The target was a nucleotidyl transferase of the AbiEii/AbiGii toxin family from Gammaproteobacteria, or possibly one domain of it. Its binding site spanned several helices and loops, where aromatic and aliphatic side chains lay among acidic and basic ones.

Target sequence: MIFLKIIRGFLRPQPLQINYDFLPDGYSDMLILTESLDEVMADKIISLPATTRYVRHRDIWDLAWLQQQGATLNMDLVKNKVSDYKLERFNKMLENFLERLPGIVSSEAFIAEMKRFLPTDVFDRTLAQDKFQVYLQTTLAKLFKTVSNELLGNVTNNEFRM

The starting design was a helical minibinder of 88 residues: MYSLVMAIFIISDNAMERRGFRRGEPGLYFEFEERADELFYDAVKRLQRGDLSDEEAERVARDFLRKIARLFEYYDDRIERAERARRQ

A model of the two together, with the target as the first chain:
Amino acid sequence: MIFLKIIRGFLRPQPLQINYDFLPDGYSDMLILTESLDEVMADKIISLPATTRYVRHRDIWDLAWLQQQGATLNMDLVKNKVSDYKLERFNKMLENFLERLPGIVSSEAFIAEMKRFLPTDVFDRTLAQDKFQVYLQTTLAKLFKTVSNELLGNVTNNEFRM
Amino acid sequence: MYSLVMAIFIISDNAMERRGFRRGEPGLYFEFEERADELFYDAVKRLQRGDLSDEEAERVARDFLRKIARLFEYYDDRIERAERARRQ
């Protein structure tokens, strides 16, 4: 048997409909064992700031896409990965990534890579529009700022006990 | 179907990246990624044909799933063999 095992344990109902669509002839043992969308999000949250030798332009697109599919930030997963990978300077990596993010999203290199990767109609309704580039920068910046605050234990709570 | 094809691609690519880097074979991940990109692009181009029935679109997604899974299995095996060779 050389076939796929369908993914199990996904947290998103719509993507997990794969089982019903891909088992027309009773090949239930043909499943892909992979990560949940929340775990994929956590992996990319680590890899984007921690990868210094090159820019993984598609990870930027993927994170925004994952949020639209309902993936959520799981700080337990992120904290475990920072610990497991021994990323002692990860907060600095986050700070540096946040500073670079607007330049990356607006760069010719990012646009050219995504234009090759995306279908023309998807590109035209997203990255070809200035408002989408602002959306992408804002969405990722908000996500990574939340990660940074949670890792430092900075709880920004405007409520006061009186 | 496009969202499903995108989900399969993103999940598979991320899972292979983890395997390649954690087992000391990032080069095998990069080989996988290049080939996976080609499969993804082909599937999306087929889905962009504006005259596809729901059944035809599902067939494209199923074909992509089968191809990406075989590619994943192939590189997963190569990573395992390379790791075993280093331990001997």

Every structure described here, and every gain, loss or tie, was computed rather than measured.

At the start, the binder's first helix lay against target Trp65 and reached the acidic pair Glu35 and Asp43. Its second helix met target Arg56, Arg58, Phe117 and Pro119, and its third touched target Phe22. Each trial edited the best design so far, called the parent.

Trial 1 was Y2W+F40T+Y41L. In the first helix, binder Tyr2 rested on target Pro119 and Val122; in the second, binder Phe40 met target Phe117 and binder Tyr41 grazed target Arg116. Predicted affinity went up, and this variant became the parent. The new Trp2 kept the old contacts, added target Leu118 and hydrogen-bonded to the backbone of target Phe117. Binder Thr40 and Leu41 both lay against that phenylalanine. The larger indole ring, with its NH donor, may have suited this patch, though no edit was tested alone.

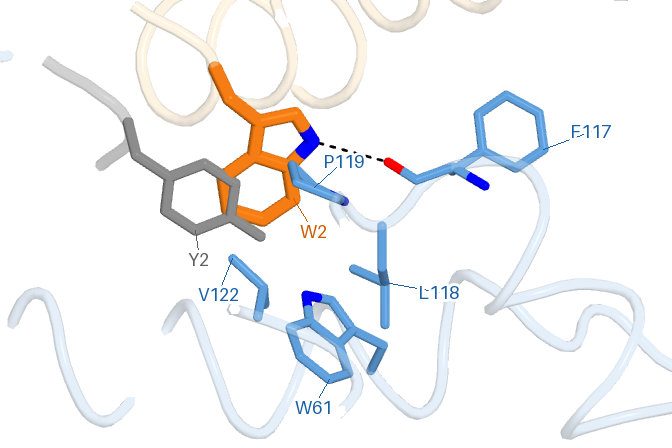
Y2W beside target Phe117, Leu118, Pro119 and Val122, with the old side chain in gray, the new one in orange and target residues in blue. Each close-up shows one of several predicted models, with close polar atoms joined by dashes; the text follows the consensus of the predictions, so the two can differ.

Trial 2, R19Y, replaced a first-helix arginine that only brushed target Phe10. The edit made predicted binding far weaker. The binder could no longer be placed reliably on the target, a result that so faint a contact did not explain.

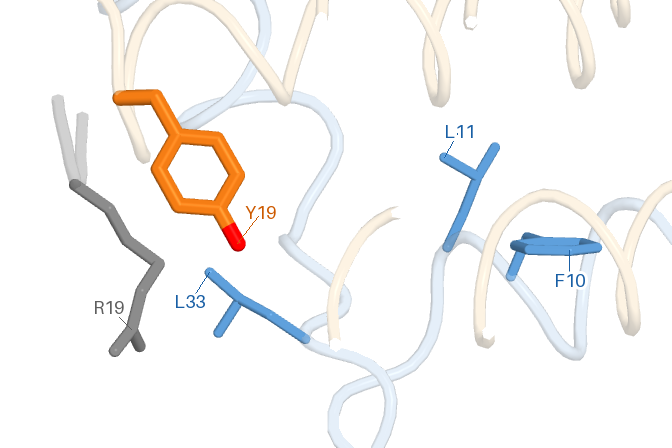
R19Y near target Phe10, Leu11 and Leu33.

Trial 3, R22I+F30V+E58F, changed a fringe position in each helix. Binder Arg22 skimmed target Phe3, Asp84 and Tyr85, binder Phe30 skimmed target Arg53 and Tyr54, and binder Glu58 just reached target Tyr27. The variant was predicted to bind about as tightly as the parent, which stayed. Of the new residues, only Ile22 still grazed the target, and binder Asp13 lost its salt bridge to target Arg56. These contacts apparently counted for little.

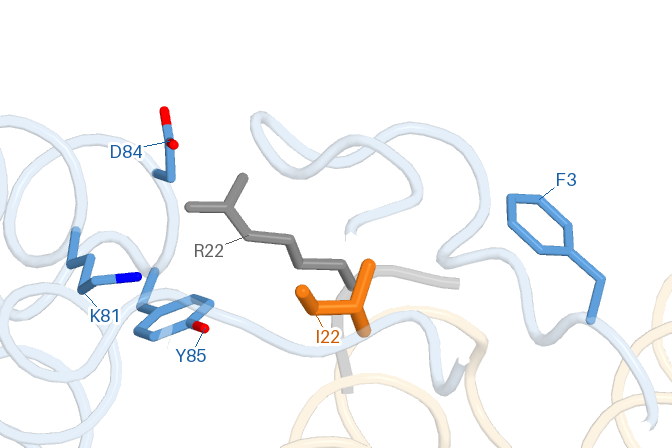
R22I near target Phe3, Lys81, Asp84 and Tyr85.

Trial 4 was N14Y+A15I+R19E, all in the first helix. Binder Asn14 hydrogen-bonded to target Glu35 and Asp43 and sat against Val40, while binder Ala15 and, more lightly, Arg19 touched target Phe10. The change seemed to hurt predicted binding badly, and no dependable arrangement of the complex emerged. A tyrosine may have been too bulky for the asparagine's polar niche, but the other edits could also have contributed.

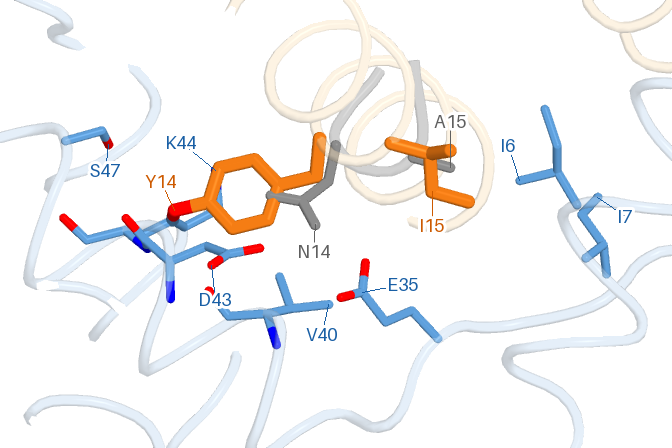
N14Y and A15I with target Glu35, Val40, Asp43 and Lys44.

Trial 5 was A7F+F9Y+L65I. Binder Ala7 lay against target Phe22 and Trp65, binder Phe9 against target Arg58, and the third helix's Leu65 against target Leu16, Met30 and Ile32. The predictions suggested that these edits rendered the binder far less potent than the parent. Its position on the target became uncertain. Crowding from a ring in place of alanine's methyl group was one plausible cause.

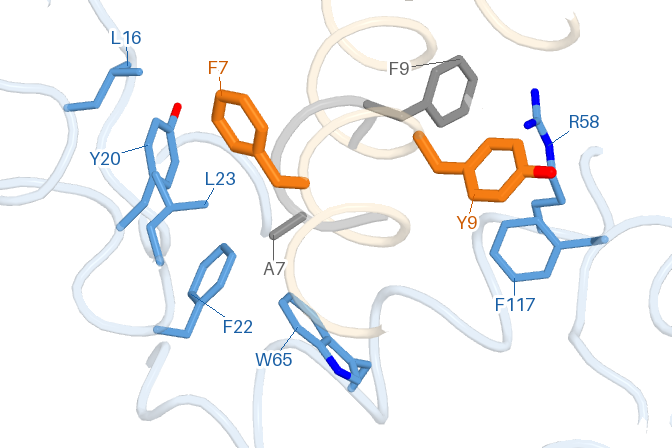
A7F and F9Y with target Phe22, Arg58, Trp65 and Phe117.

Trial 6, R19K+V44A+E58L, altered binder residues that made glancing contact with target Phe10, Phe117 and Tyr27, respectively. Predicted affinity went down. None of the replacements held a steady contact, and the binder shifted, taking its Leu41 off target Arg116. Small losses at the rim may have added up.

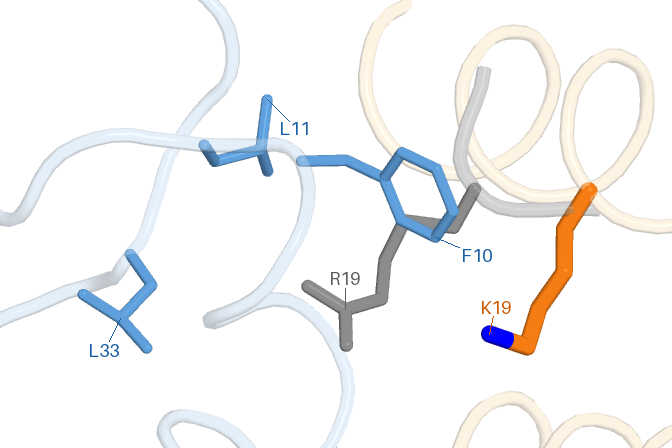
R19K near target Phe10, Leu11 and Leu33.

Trial 7, N14H, changed only the asparagine that bonded to target Glu35 and Asp43. It made modelled binding far weaker and left no trustworthy placement. Histidine can also donate hydrogen bonds, so polarity alone was probably not enough, and the amide's size and geometry seemed to matter.

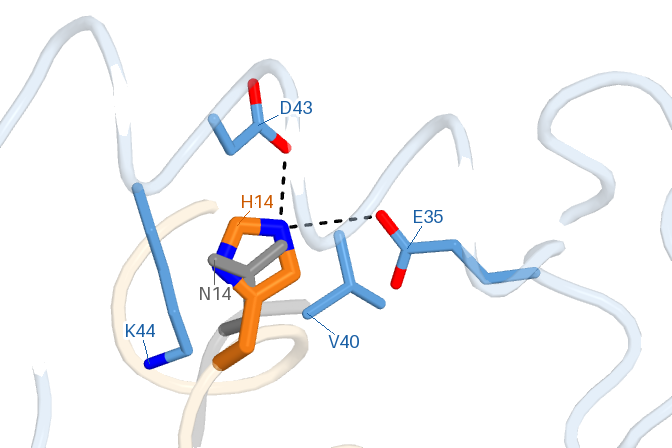
N14H among target Glu35, Val40, Asp43 and Lys44.

Trial 8 was N14T+D37E+L41M. Besides the same asparagine, it replaced binder Asp37, salt-bridged to target Arg58, and binder Leu41, which leaned on target Arg116 and Phe117. This variant was predicted to bind far less tightly than the parent. The complex was too uncertain to read. Threonine, shorter and branched, may have failed to span the target's acidic pair, although the second-helix edits could not be excluded as causes.

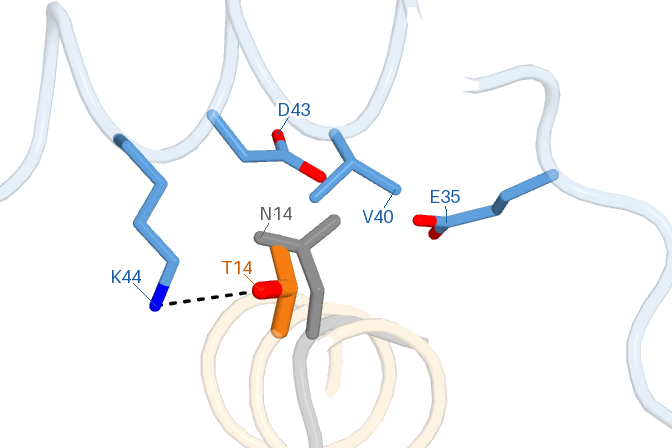
N14T among target Glu35, Val40, Asp43 and Lys44.

Trial 9, M6Y+I10L+I11F, ran along the first helix. In the parent, binder Met6 grazed target Phe117, binder Ile10 lay on target Asp62 and Trp65, and binder Ile11 met target Tyr20. The change seemed to help predicted binding, and all three edits were carried forward. Binder Tyr6 now pressed against target Trp61 and hydrogen-bonded to Asp62. Binder Leu10 added target Lys44 to the earlier contacts, and binder Phe11 reached target Ile6, Leu37 and Val40. The rings probably covered hydrophobic surface more fully, with the tyrosine hydroxyl giving the nearby acid a partner.

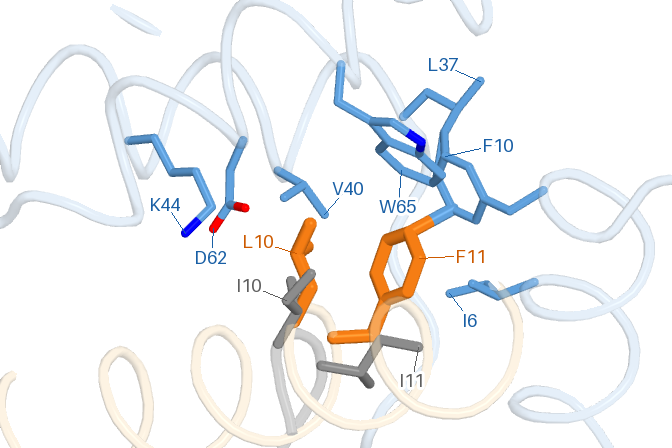
I11F and I10L with target Ile6, Leu37, Val40, Lys44, Asp62 and Trp65.

Trial 10, N14K, put a positive charge where binder Asn14 still bonded to target Glu35 and Asp43. Predicted affinity fell sharply, and the binder found no convincing position. Opposite charges attract, but a long lysine probably could not reproduce the close fit of a short amide.

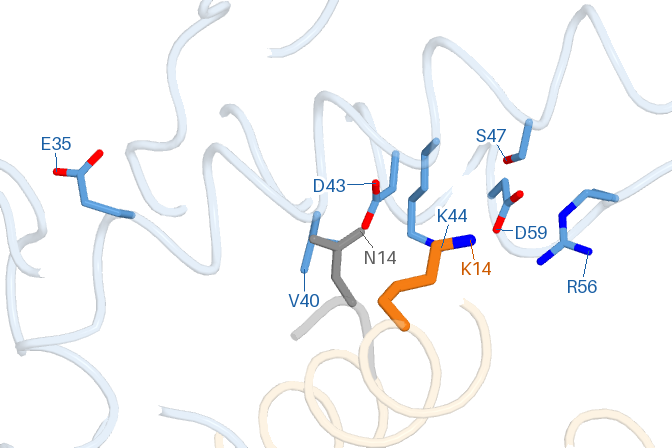
N14K with target Glu35, Val40, Asp43 and Lys44.

Trial 11 was L10E+A15R+E58F. Binder Leu10 sat against target Lys44, Asp62 and Trp65, binder Ala15 brushed target Leu33 and Glu35, and binder Glu58 brushed target Phe22. The edits appeared to render the binder far less potent in the predictions. It adopted a different pose, in which its Glu10 formed a salt bridge with target Lys44 but lay close to the negative Asp62. Binder Arg15 had no stable partner, while binder Phe58 settled on target Phe22. Repulsion and the lost packing on target Trp65 plausibly outweighed the new contacts.

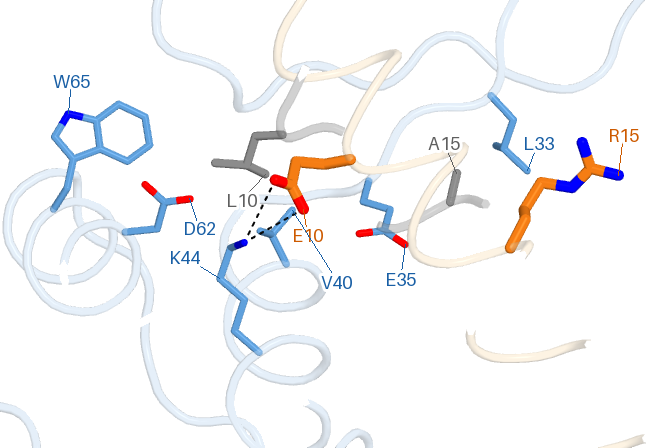
L10E and A15R with target Leu33, Glu35, Lys44, Asp62 and Trp65.

Trial 12, A61Q, enlarged a third-helix alanine with no lasting target contact. It made computed binding far weaker. The glutamine only grazed target Tyr27, yet the binder shifted and its Trp2 lost the hydrogen bond to the backbone of target Phe117. The extra bulk may have disturbed how the helices sat, though the contacts left the cause unclear.

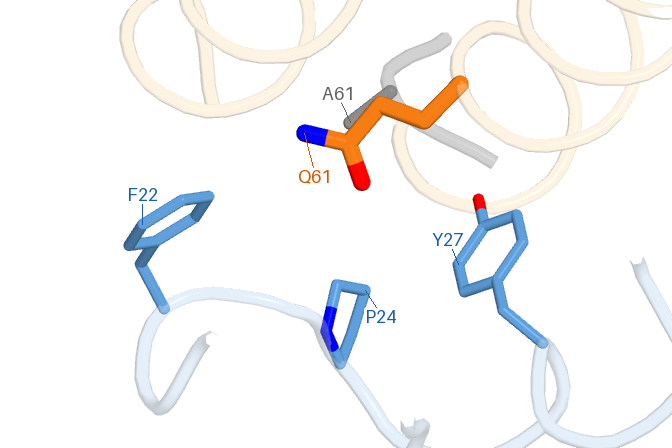
A61Q near target Phe22, Pro24 and Tyr27.

Trial 13, D13E, lengthened a first-helix acid that lightly touched target Arg56. The variant was expected to bind about as tightly as the parent and was not kept. Binder Glu13 formed a salt bridge with target Lys44, and some packing was gained elsewhere, but binder Glu17 lost a hydrogen bond to target Ser47. Gains and losses may have cancelled.

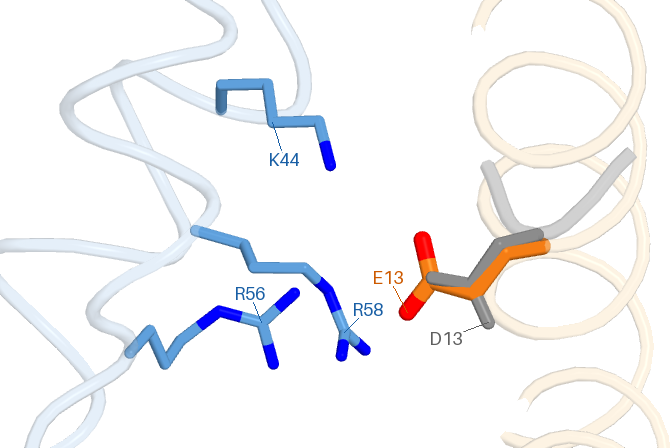
D13E with target Lys44, Arg56 and Arg58.

Trial 14 was A7G+R66F+E73D. Binder Ala7 just reached target Trp65; in the third helix, Arg66 had no steady target partner and Glu73 skimmed target Asp29. The change seemed to hurt modelled binding greatly. The binder shifted, and none of the new residues engaged the target consistently. The contacts explained little, although glycine and aspartate both favor helices less than the residues they replaced.

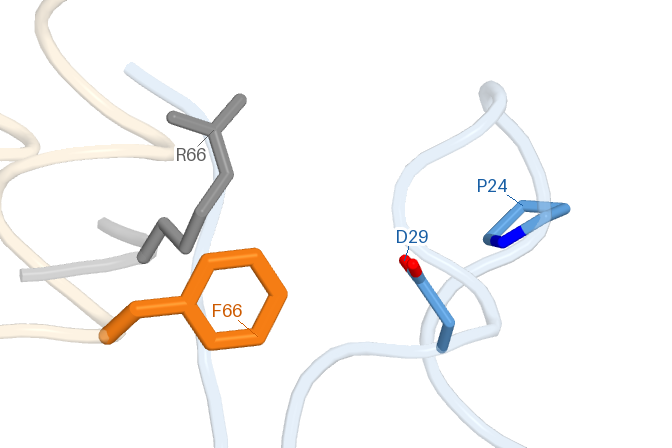
R66F with target Pro24 and Asp29.

Trial 15 was F11I+T40S+R62V. Binder Phe11 nestled against target Ile6, Leu37 and Val40, binder Thr40 against target Phe117, and binder Arg62 against target Phe22. By the computed estimate, these edits left the binder less potent than the parent. Its Ile11 and Val62 lost steady contact, and its Ser40 scarcely reached target Phe117. Each side chain had shrunk, so reduced packing was a likely cause, perhaps alongside a lost salt bridge between binder Glu33 and target Arg58.

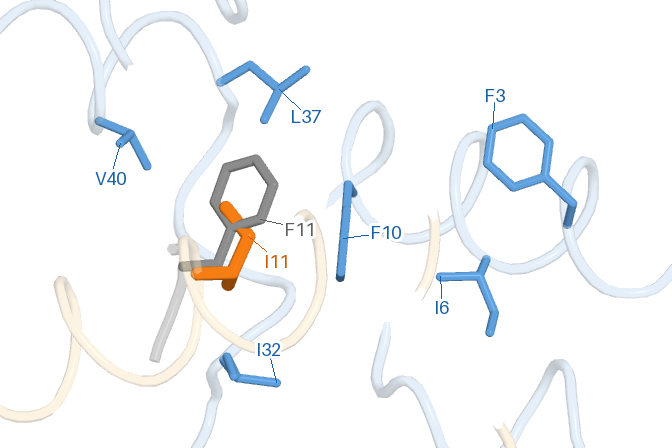
F11I with target Ile6, Phe10, Leu37 and Val40.

Trial 16, T40Y, replaced the second-helix threonine resting on target Phe117. Predicted affinity went up, and the variant became the parent. Binder Tyr40 both lay against that phenylalanine and hydrogen-bonded to its backbone, while binder Trp2 gave up its own bond there. Binder Val44 also regained contact with target Pro119. A ring tipped with a hydroxyl probably suited a site offering both a hydrophobic side chain and accessible backbone.

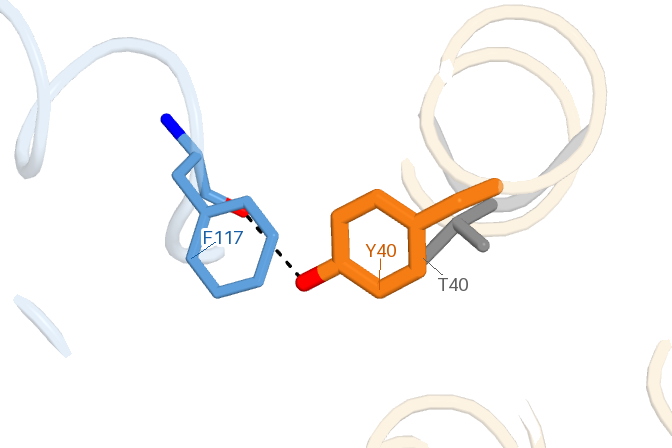
T40Y beside target Phe117.

Trial 17, L10I, restored the starting residue where binder Leu10 lay on target Asp62 and Trp65. It made predicted binding weaker, so the leucine stayed. Binder Ile10 kept target Trp65 but lost Asp62, and contacts elsewhere rearranged as the binder shifted. Because the two residues are isomers, shape was the likely reason: leucine branches farther from the backbone and may have fitted better.

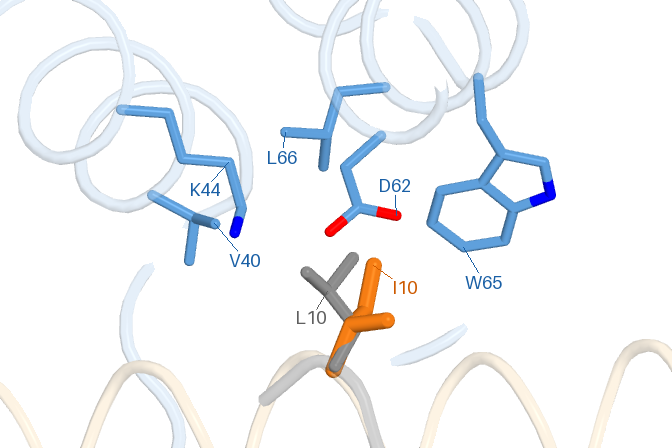
L10I with target Val40, Lys44, Asp62, Trp65 and Leu66.

The best design overall came from trial 16. It carried Y2W+M6Y+I10L+I11F+F40Y+Y41L relative to the start and was predicted to bind far better, with a confidently modelled interface.

Final sequence: MWSLVYAIFLFSDNAMERRGFRRGEPGLYFEFEERADELYLDAVKRLQRGDLSDEEAERVARDFLRKIARLFEYYDDRIERAERARRQ

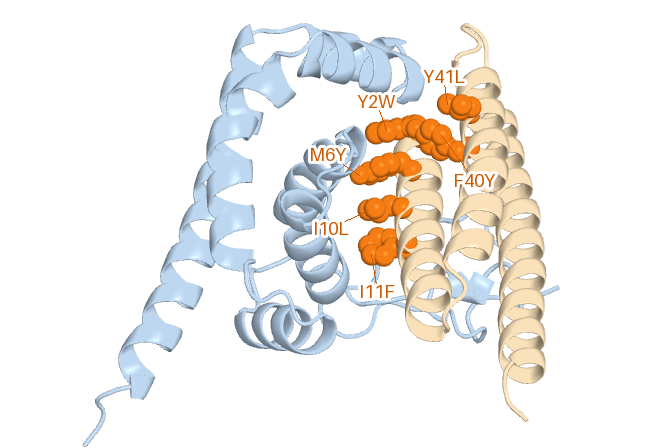
The final complex, with the target in pale blue, the binder in pale orange and side chains that differ from the start as orange spheres.

Against this target, the predictions favored a first helix with a closely fitted hydrophobic face. That meant leucine over isoleucine at binder position 10, against target Asp62 and Trp65, with a tyrosine at 6 bonding to target Asp62 and a phenylalanine at 11 covering target Leu37 and Val40. Around target Phe117 and Pro119, they favored aromatic side chains able to donate hydrogen bonds, namely binder Tyr40 and Trp2. Of these choices, only Leu10 and Tyr40 were supported by single edits.

On the polar side, the predictions favored keeping binder Asn14 against target Glu35 and Asp43, since every variant that replaced it fared far worse. The best design also kept binder Arg18 paired with those acids, and acidic side chains at 13, 17, 33 and 37 facing target Arg56 and Arg58. The predictions disfavored replacing binder Arg19 or putting glutamine in place of Ala61, however peripheral those positions looked. More tentatively, from combined edits, they argued against an acid at binder position 10, phenylalanine or glycine at 7, and smaller side chains at 11, 40 and 62.